Interviewer: A tyrosine sits in the middle of this site on chitin deacetylase from Micrococcales. What meets it?

Designer: Leucine, valine and isoleucine side chains from an 81-residue minibinder. Every structure and binding outcome here comes from computation, with nothing measured.

Interviewer: The target sequence is MLLSSENVDAIQNCLGVAVIHPGEPATPEMVHKTSEVMYVSRGQGRLESGSESHEFSEGDALYIPAGKAHSLVNTGSTPLVSVYSFPLPYRPPTTVAEGSRA

The starting binder is QFNDDDYEFELHSMKVLELKDADGNPVRIIVFLATLNGRKVVIFKVFTKDGVIAFMFDADDVDDVEPIQFPDGSVKFRLIR

Computed backbone of the complex, before any changes:
């Protein structure tokens, strides 16, 4: 069962879907002002966070702390489909950390 | 019909994690494996400085949920089948 601000007055969180196709490069490093939870509904991938690398697969859920830079990679041969949620009634703006090359 | 709320929620396991985000703010994660109205479900509740994240999915084939904490502060929740 999914909850969203579209369905419930005064809801305090949101839910969305992201897809990363096989063979795509890793996402840029992303930073969100709020914590995120994501559930891997299909496929498998890897969470890159600083010097750490953590594999995940279908059926896993991930908690990503607010302010923590991270990137995602599809490591499989099928689409990586994830369901994500933030503690806001909308998805917060994504800040891309890759611009730190200066 | 006896589908009252007390009987229709059966808790199978509960895991509580007390964590911090990257700025040091407290975060509490509670993960339930339960039967709700005849359906086995996993429920995630994440309490943060910005509000609550709530997730629920069907979990008919899930026996347990194992939290795996990483040094960077992220956590993977492995569904054990």
């Amino acid at each position: 069962m999914l909850l969203s601000s579209e369905n419930v007055d005064a809801i305090q969180n949101c839910l969305g879907v992201a897809v990363i196709h096989p063979g795509e490069p890793a996402t840029p490093e992303m930073v969100h002002k709020t914590s995120e939870v994501m559930y891997v509904s299909r496929g498998q991938g890897r969470l890159e966070s600083g010097s750490e690398s953590h594999e995940f697969s279908e059926g896993d859920a991930l908690y990503i702390p607010a302010g923590k830079a991270h990137s995602l990679v599809n490591t499989g041969s099928t689409p990586l489909v994830s369901v994500y949620s933030f503690p806001l009634p909308y998805r917060p703006p994504t800040t891309v950390a890759e611009g730190s090359r200066a | 019909q006896f589908n009252d709320d007390d009987y229709e929620f059966e808790l199978h396991s509960m895991k509580v994690l007390e964590l911090k985000d990257a700025d040091g703010n407290p975060v509490r994660i509670i993960v339930f494996l339960a039967t709700l109205n005849g359906r086995k479900v996993v429920i995630f509740k994440v309490f943060t400085k910005d509000g609550v994240i709530a997730f629920m999915f069907d979990a008919d084939d899930v026996d347990d949920v194992e939290p795996i904490q990483f040094p960077d502060g992220s956590v993977k929740f492995r569904l054990i089948r």

How do they fit together?

Designer: That tyrosine is the target's Tyr63. The binder's sixth strand runs alongside it, with backbone hydrogen bonds from Val75 to Tyr63 and from Phe77 to Ala61. The binder's fourth strand lays Ile53, Phe55 and Phe57 across the target sheet around Val37, Tyr39 and Ser85. Each round changes the parent, the leading design at that point.

Interviewer: Does the L19F/R78H variant bind the target more tightly than the parent?

Designer: No, about as tightly, by prediction. Phe19 rests against the target's Tyr63 as leucine does. His78 hydrogen-bonds to the target's Asp60, which arginine only grazes, and binder Asp72 gains a hydrogen bond to His54. These bring no net benefit, so the parent stays.

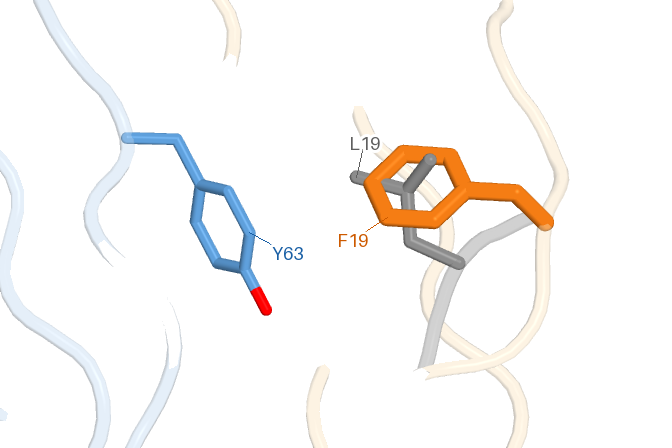
L19F beside Tyr63, with the old side chain gray, the new one orange and target residues blue. The close-ups each come from a single predicted structure, whose polar contacts are dashed; the text goes by what most predictions agree on, which may be fewer bonds.

Interviewer: Does F55N/F57L make it a weaker binder?

Designer: Yes, it is predicted to be weaker. Phe55 covers a largely nonpolar target patch including Leu15, Val37, Met38 and Val83, while Asn55 just brushes Val37 and Ser85. Leu57 keeps the contact with Tyr39, but binder Val46 and Val52 lose contacts. A polar amide probably suits this patch poorly, though neither change is isolated.

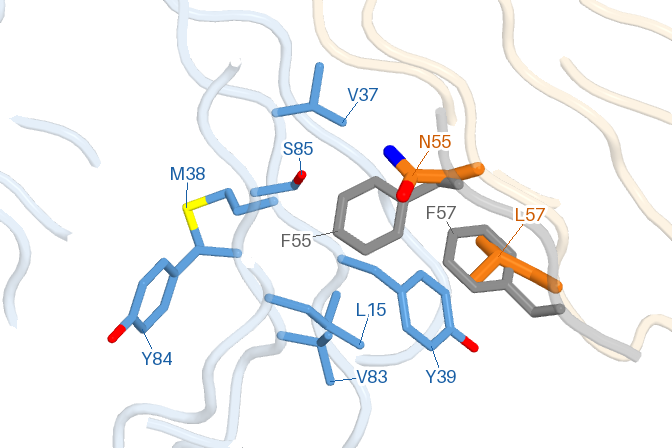
F55N/F57L with target residues including Leu15, Val37, Tyr39 and Ser85.

Interviewer: Could D21Y/L79N give the binder a tighter hold?

Designer: No, the predicted hold is far looser. In the parent, Asp21 touches the target's Ala66 and Leu79 touches Gly59. The variant has no reliable placement, so I can't tell whether the bulky ring or the lost nonpolar side chain matters more.

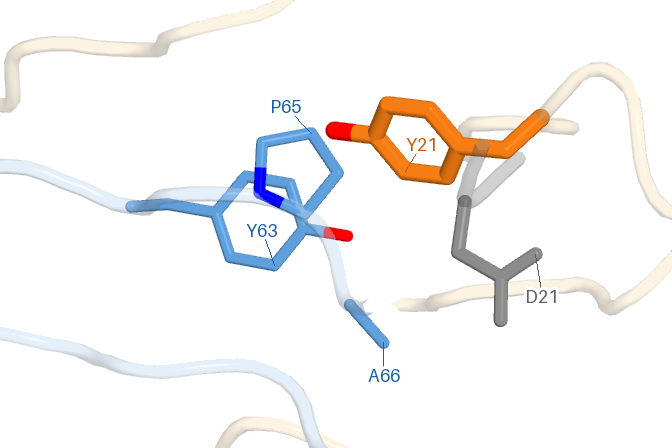
D21Y laid onto the parent's pose, near target Tyr63, Pro65 and Ala66.

Interviewer: Is the G51I variant a stronger binder than the parent?

Designer: No, it is computed to be much weaker. Gly51, in the fourth strand, lies just within reach of the target's Pro87, and with isoleucine the complex becomes uncertain. There may be no room for a side chain, or the backbone may need glycine's flexibility.

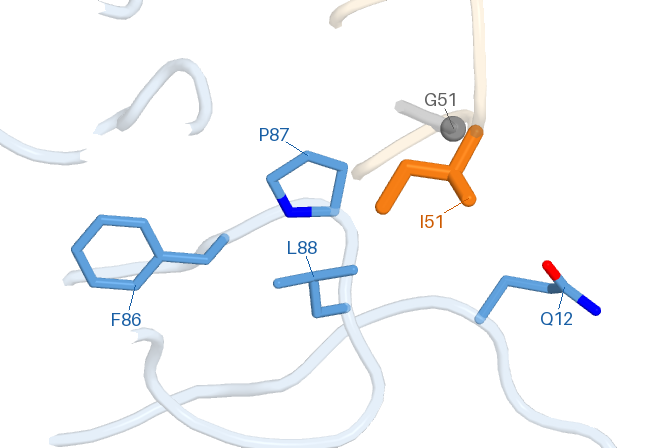
G51I laid onto the parent's pose, near target Phe86, Pro87 and Leu88.

Interviewer: Does L19F/A22Y bind more tightly?

Designer: No, less tightly in the model. Phe19 again meets the target's Tyr63. Ala22, in a loop, makes a backbone hydrogen bond to Ala66 and touches Gly67, whereas Tyr22 keeps no lasting contact. L19F appears earlier without a net cost, so I suspect the tyrosine.

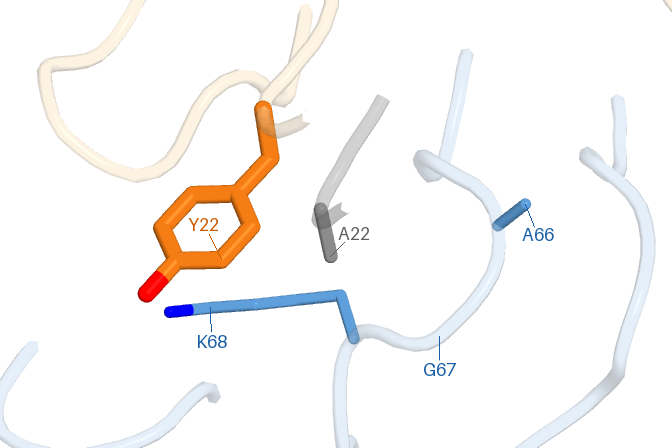
A22Y with target Ala66, Gly67 and Lys68.

Interviewer: Does K76R weaken binding?

Designer: Yes, the prediction is weaker. Lys76 hydrogen-bonds to the backbone of the target's Glu55 and lies along Phe56, Asp60 and Leu62. Arginine keeps the charge but gives no dependable pose. That suggests lysine's slim chain and compact tip matter here.

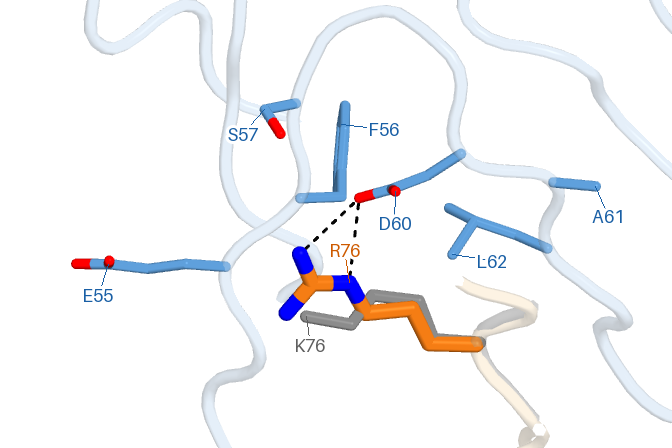
K76R with target residues including Glu55, Phe56, Asp60 and Leu62.

Interviewer: Could D72Y/K76M tighten the hold?

Designer: No, a looser hold is expected, and the docking is uncertain. The parent's loop residue Asp72 hydrogen-bonds to the target's Ser49 and through a backbone contact to Glu52. Tyrosine removes its carboxylate, while methionine removes the amine Lys76 offers to Glu55. Either loss could be responsible.

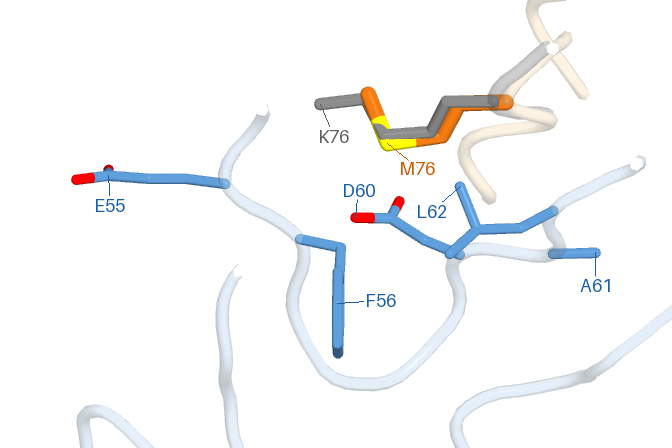
K76M with target residues including Glu55, Asp60 and Leu62.

Interviewer: Is F55L a stronger binder than the parent?

Designer: Yes, it is predicted to be stronger, and it becomes the parent. Leu55 keeps only the target's Val37 and Ser85 from phenylalanine's broad footprint, while binder Asp72 gains a hydrogen bond to His54. That bond also appears in variants that don't improve, so it is an incomplete explanation. Perhaps a smaller side chain that is still nonpolar lets the sheets settle together.

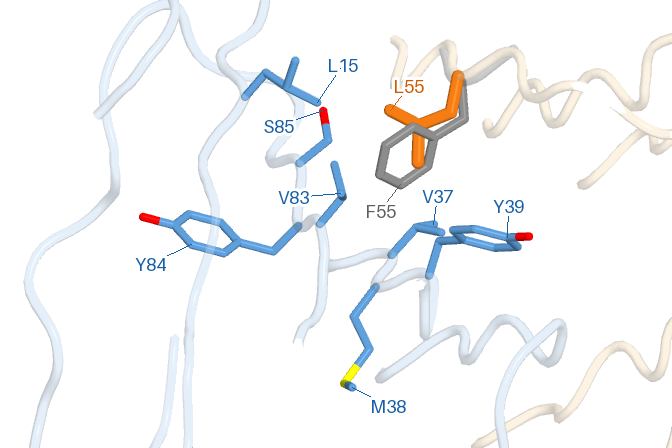
F55L with target residues including Leu15, Val37, Val83 and Ser85.

Interviewer: Does T48S bind more tightly than this new parent?

Designer: No, predicted binding is about the same. Threonine and serine, in the binder's third strand, both skim the target's Ser35 and Pro87. The methyl group seems to contribute little, and Thr48 stays.

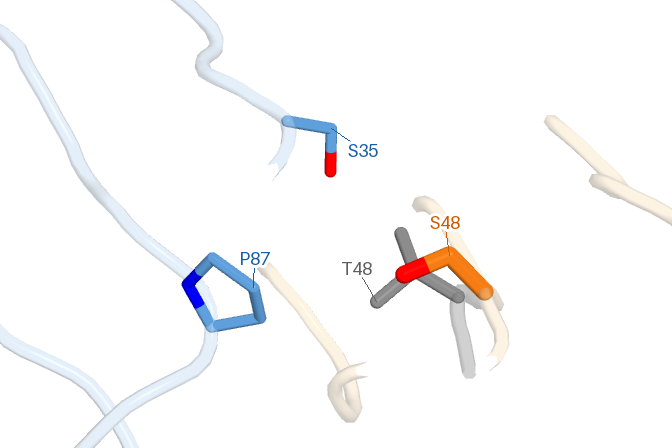
T48S with target Ser35 and Pro87.

Interviewer: Does F77M make the binder weaker?

Designer: Yes, far weaker as computed. Met77 keeps both the backbone hydrogen bond and the side-chain contact with the target's Ala61. Elsewhere, binder Phe44 gains Val37, but Ile53 loses Glu36, Leu55 loses Ser85 and Asp72 loses its bond to His54. Replacing the rigid ring may shift how this parent sits.

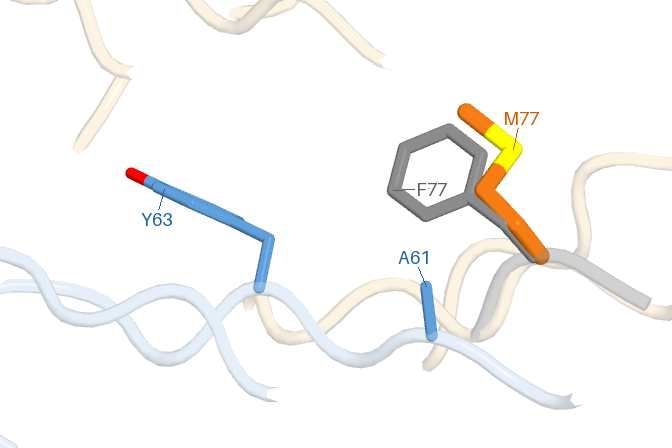
F77M with target Ala61 and Tyr63.

Interviewer: Could A22L/T48F/G73M give a tighter hold?

Designer: No, a much looser one is predicted, with no trustworthy pose. In the parent, Ala22 grazes the target's Ala66, Thr48 grazes Ser35 and Pro87, and Gly73 grazes Tyr63 and Pro65. All the replacements are larger, so crowding is plausible, but I can't locate it.

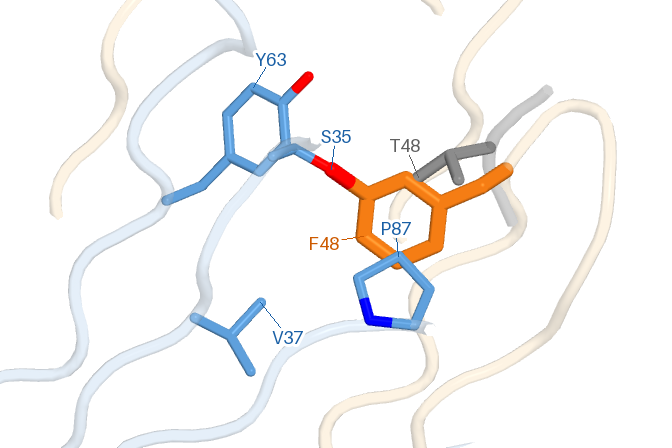
T48F with target Ser35, Val37, Tyr63 and Pro87.

Interviewer: Is I53V/D72E a stronger binder?

Designer: No, far weaker in the model. Val53 keeps most of isoleucine's contacts but no longer reaches the target's Glu36. Glu72 retains the hydrogen bond to His54, loses those to Ser49 and Glu52, and remains near Glu52's negative charge. Binder Leu19 also leaves Tyr63. Side-chain length may matter at either position.

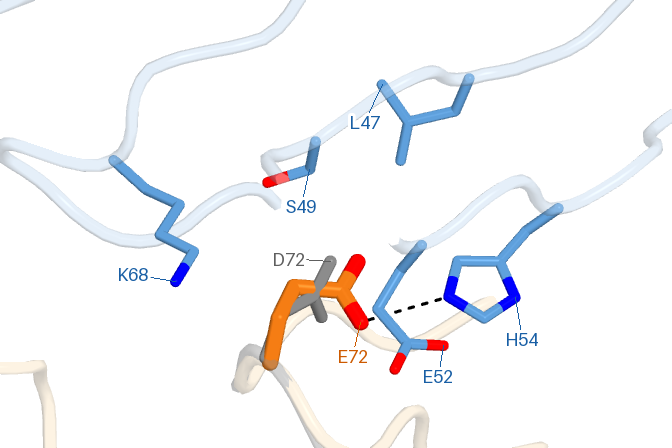
D72E with target residues including Ser49, Glu52, His54 and Lys68.

Interviewer: Does F77R/R78Q bind more tightly?

Designer: No, much less tightly by prediction, and its position is unresolved. It puts a charge where Phe77 covers the target's nonpolar Ala61, and removes one from Arg78, close to Asp60. Both could be unfavorable.

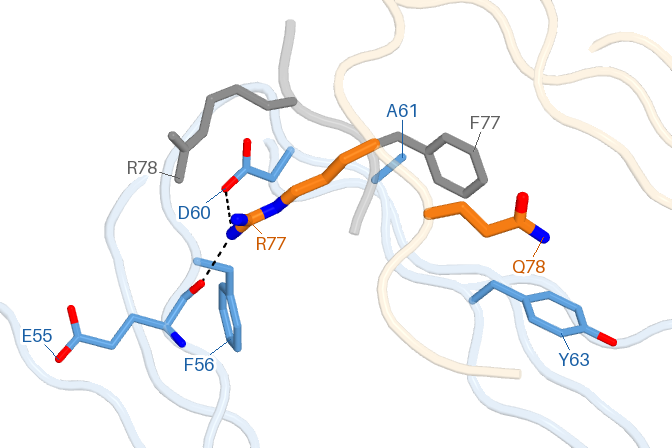
F77R/R78Q with target residues including Asp60, Ala61 and Tyr63.

Interviewer: Does A54D/F57V make it a weaker binder?

Designer: No, a stronger one is predicted, and both changes carry forward. Asp54 only brushes the target's Asn13, as alanine does. Val57 still meets Tyr39, while binder Leu55 loses its close contacts with Val37 and Ser85. The contacts don't explain the gain, though valine generally suits a strand well.

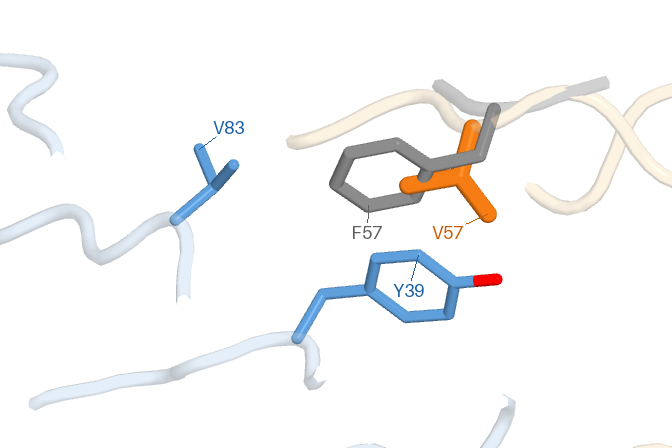
F57V with target Tyr39 and Val83.

Interviewer: Could G51M give this parent a tighter hold?

Designer: No, the computed hold is far looser. Like isoleucine, methionine in place of the glycine beside the target's Pro87 leaves no credible pose. Since branched and flexible side chains both fare badly, I infer that this spot needs to stay small.

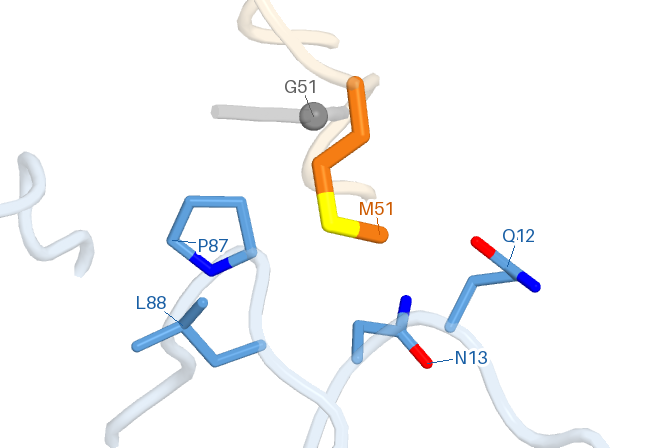
G51M with target Gln12, Asn13, Pro87 and Leu88.

Interviewer: Is V27K/I29R/L79E a stronger binder?

Designer: No, it is expected to be much weaker, and can't be placed with confidence. Val27 and Ile29, in the second strand, form a nonpolar seat for the target's Tyr63, and both become charged. Glu79 brings a negative charge near the target's Asp60. Any of these could contribute.

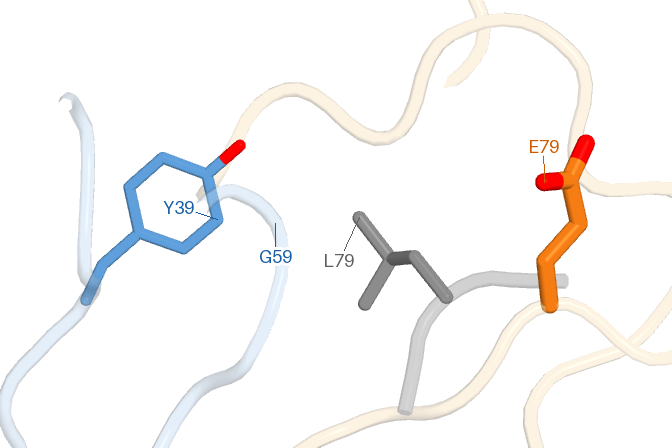
L79E laid onto the parent's pose, near target Tyr39 and Gly59.

Interviewer: Does K45R/S74I/F77M bind more tightly than the parent?

Designer: Yes, more tightly by prediction, and it becomes the parent. Position 45 makes no persistent target contact either way. Ser74 only skims the target, whereas Ile74 nestles among its Leu47, His54, Ile64 and Lys68. Met77 keeps Ala61 and adds Tyr63. Binder Asp72 loses its bond to Ser49 but gains a salt bridge and a backbone hydrogen bond with Lys68.

Filling that partly nonpolar hollow with isoleucine is a plausible reason, though no variant isolates it. F77M alone is strongly unfavorable in an earlier parent, so it may depend on its surroundings or simply be outweighed.

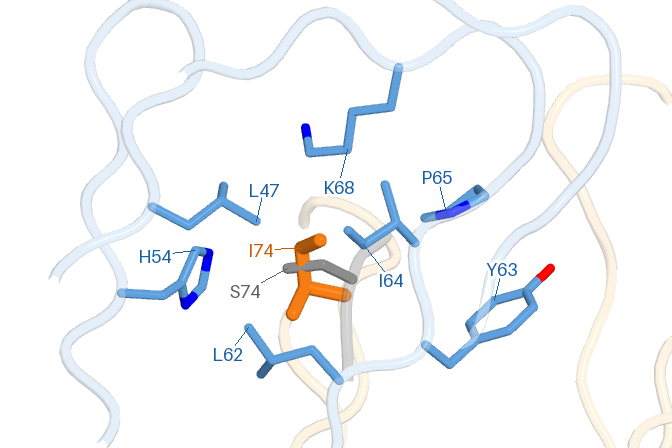
S74I with target residues including Leu47, His54, Ile64 and Lys68.

Interviewer: Does V75Q weaken the binder?

Designer: Yes, modelled binding is weaker. Gln75 keeps the backbone hydrogen bond and side-chain contact with the target's Tyr63. Binder Leu19 regains that ring, but Met77 loses it, and Ile74 loses His54 and Ile64. Compact, branched valine probably holds this strand in a better position for its neighbors.

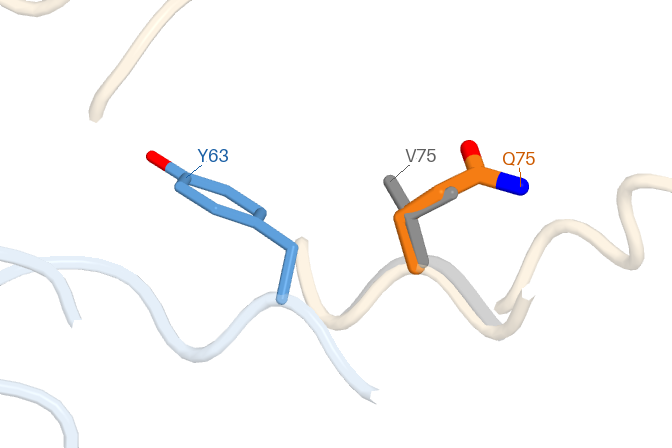
V75Q with target Tyr63.

Interviewer: Could V57I/K76W/R78Q tighten the hold?

Designer: No, the predicted hold is far looser. Ile57 still touches the target's Tyr39. Trp76 hydrogen-bonds to Asp60 but gives up lysine's contacts with Glu55 and Leu62. Gln78 loses the salt bridge Arg78 makes with Asp60 in this parent, and binder Leu79 loses Tyr39 and its backbone bond to Gly59. The end of the strand appears to loosen, though I can't assign that to one change.

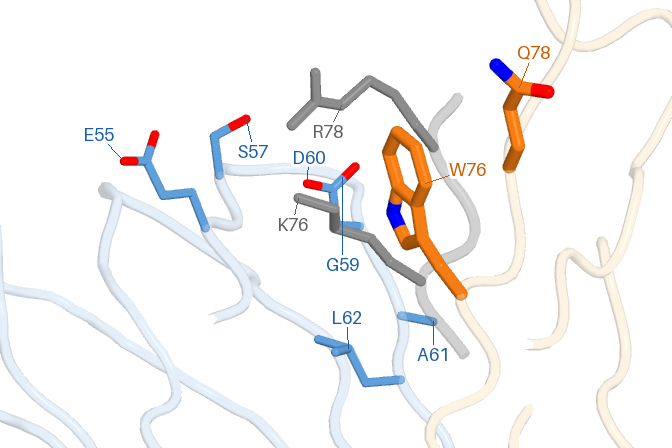
K76W/R78Q with target residues including Glu55, Asp60 and Leu62.

Interviewer: Which design comes out best overall?

Designer: The one carrying K45R/A54D/F55L/F57V/S74I/F77M. It is predicted to bind far better than the start, with a confidently modelled interface.

Its sequence is QFNDDDYEFELHSMKVLELKDADGNPVRIIVFLATLNGRKVVIFRVFTKDGVIDLMVDADDVDDVEPIQFPDGIVKMRLIR

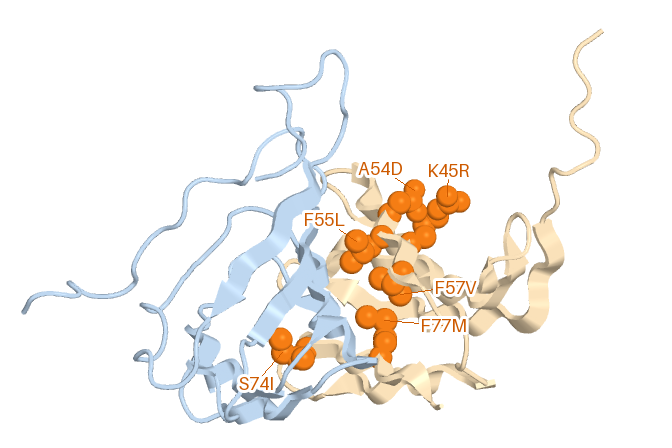
The final complex, with the target pale blue, the binder pale orange and side chains that differ from the start as orange spheres.

Interviewer: What does this target want from a binder?

Designer: The predictions favor a strand paired with the target's edge, with backbone bonds from binder positions 75, 77 and 79 to Tyr63, Ala61 and Gly59. They favor nonpolar side chains around Tyr63, supplied by Val27, Ile29, Val46, Val75 and Met77, although methionine appears in an improved design only alongside other changes. Ile74 fills the hollow by the target's Leu47 and Ile64.

The polar contacts come from binder Asp72 with His54 and Lys68, Lys76 with the Glu55 backbone, and Arg78 with Asp60. On the fourth strand, the favored design keeps Ile53 against the target's Val37 and Pro87, with modest nonpolar side chains at 55 and 57.

The predictions argue against bulk at Gly51, glutamine at 75 and replacing Lys76, even with arginine. Less certainly, since those changes come in groups, they discourage charges around Tyr63 and large residues at 22.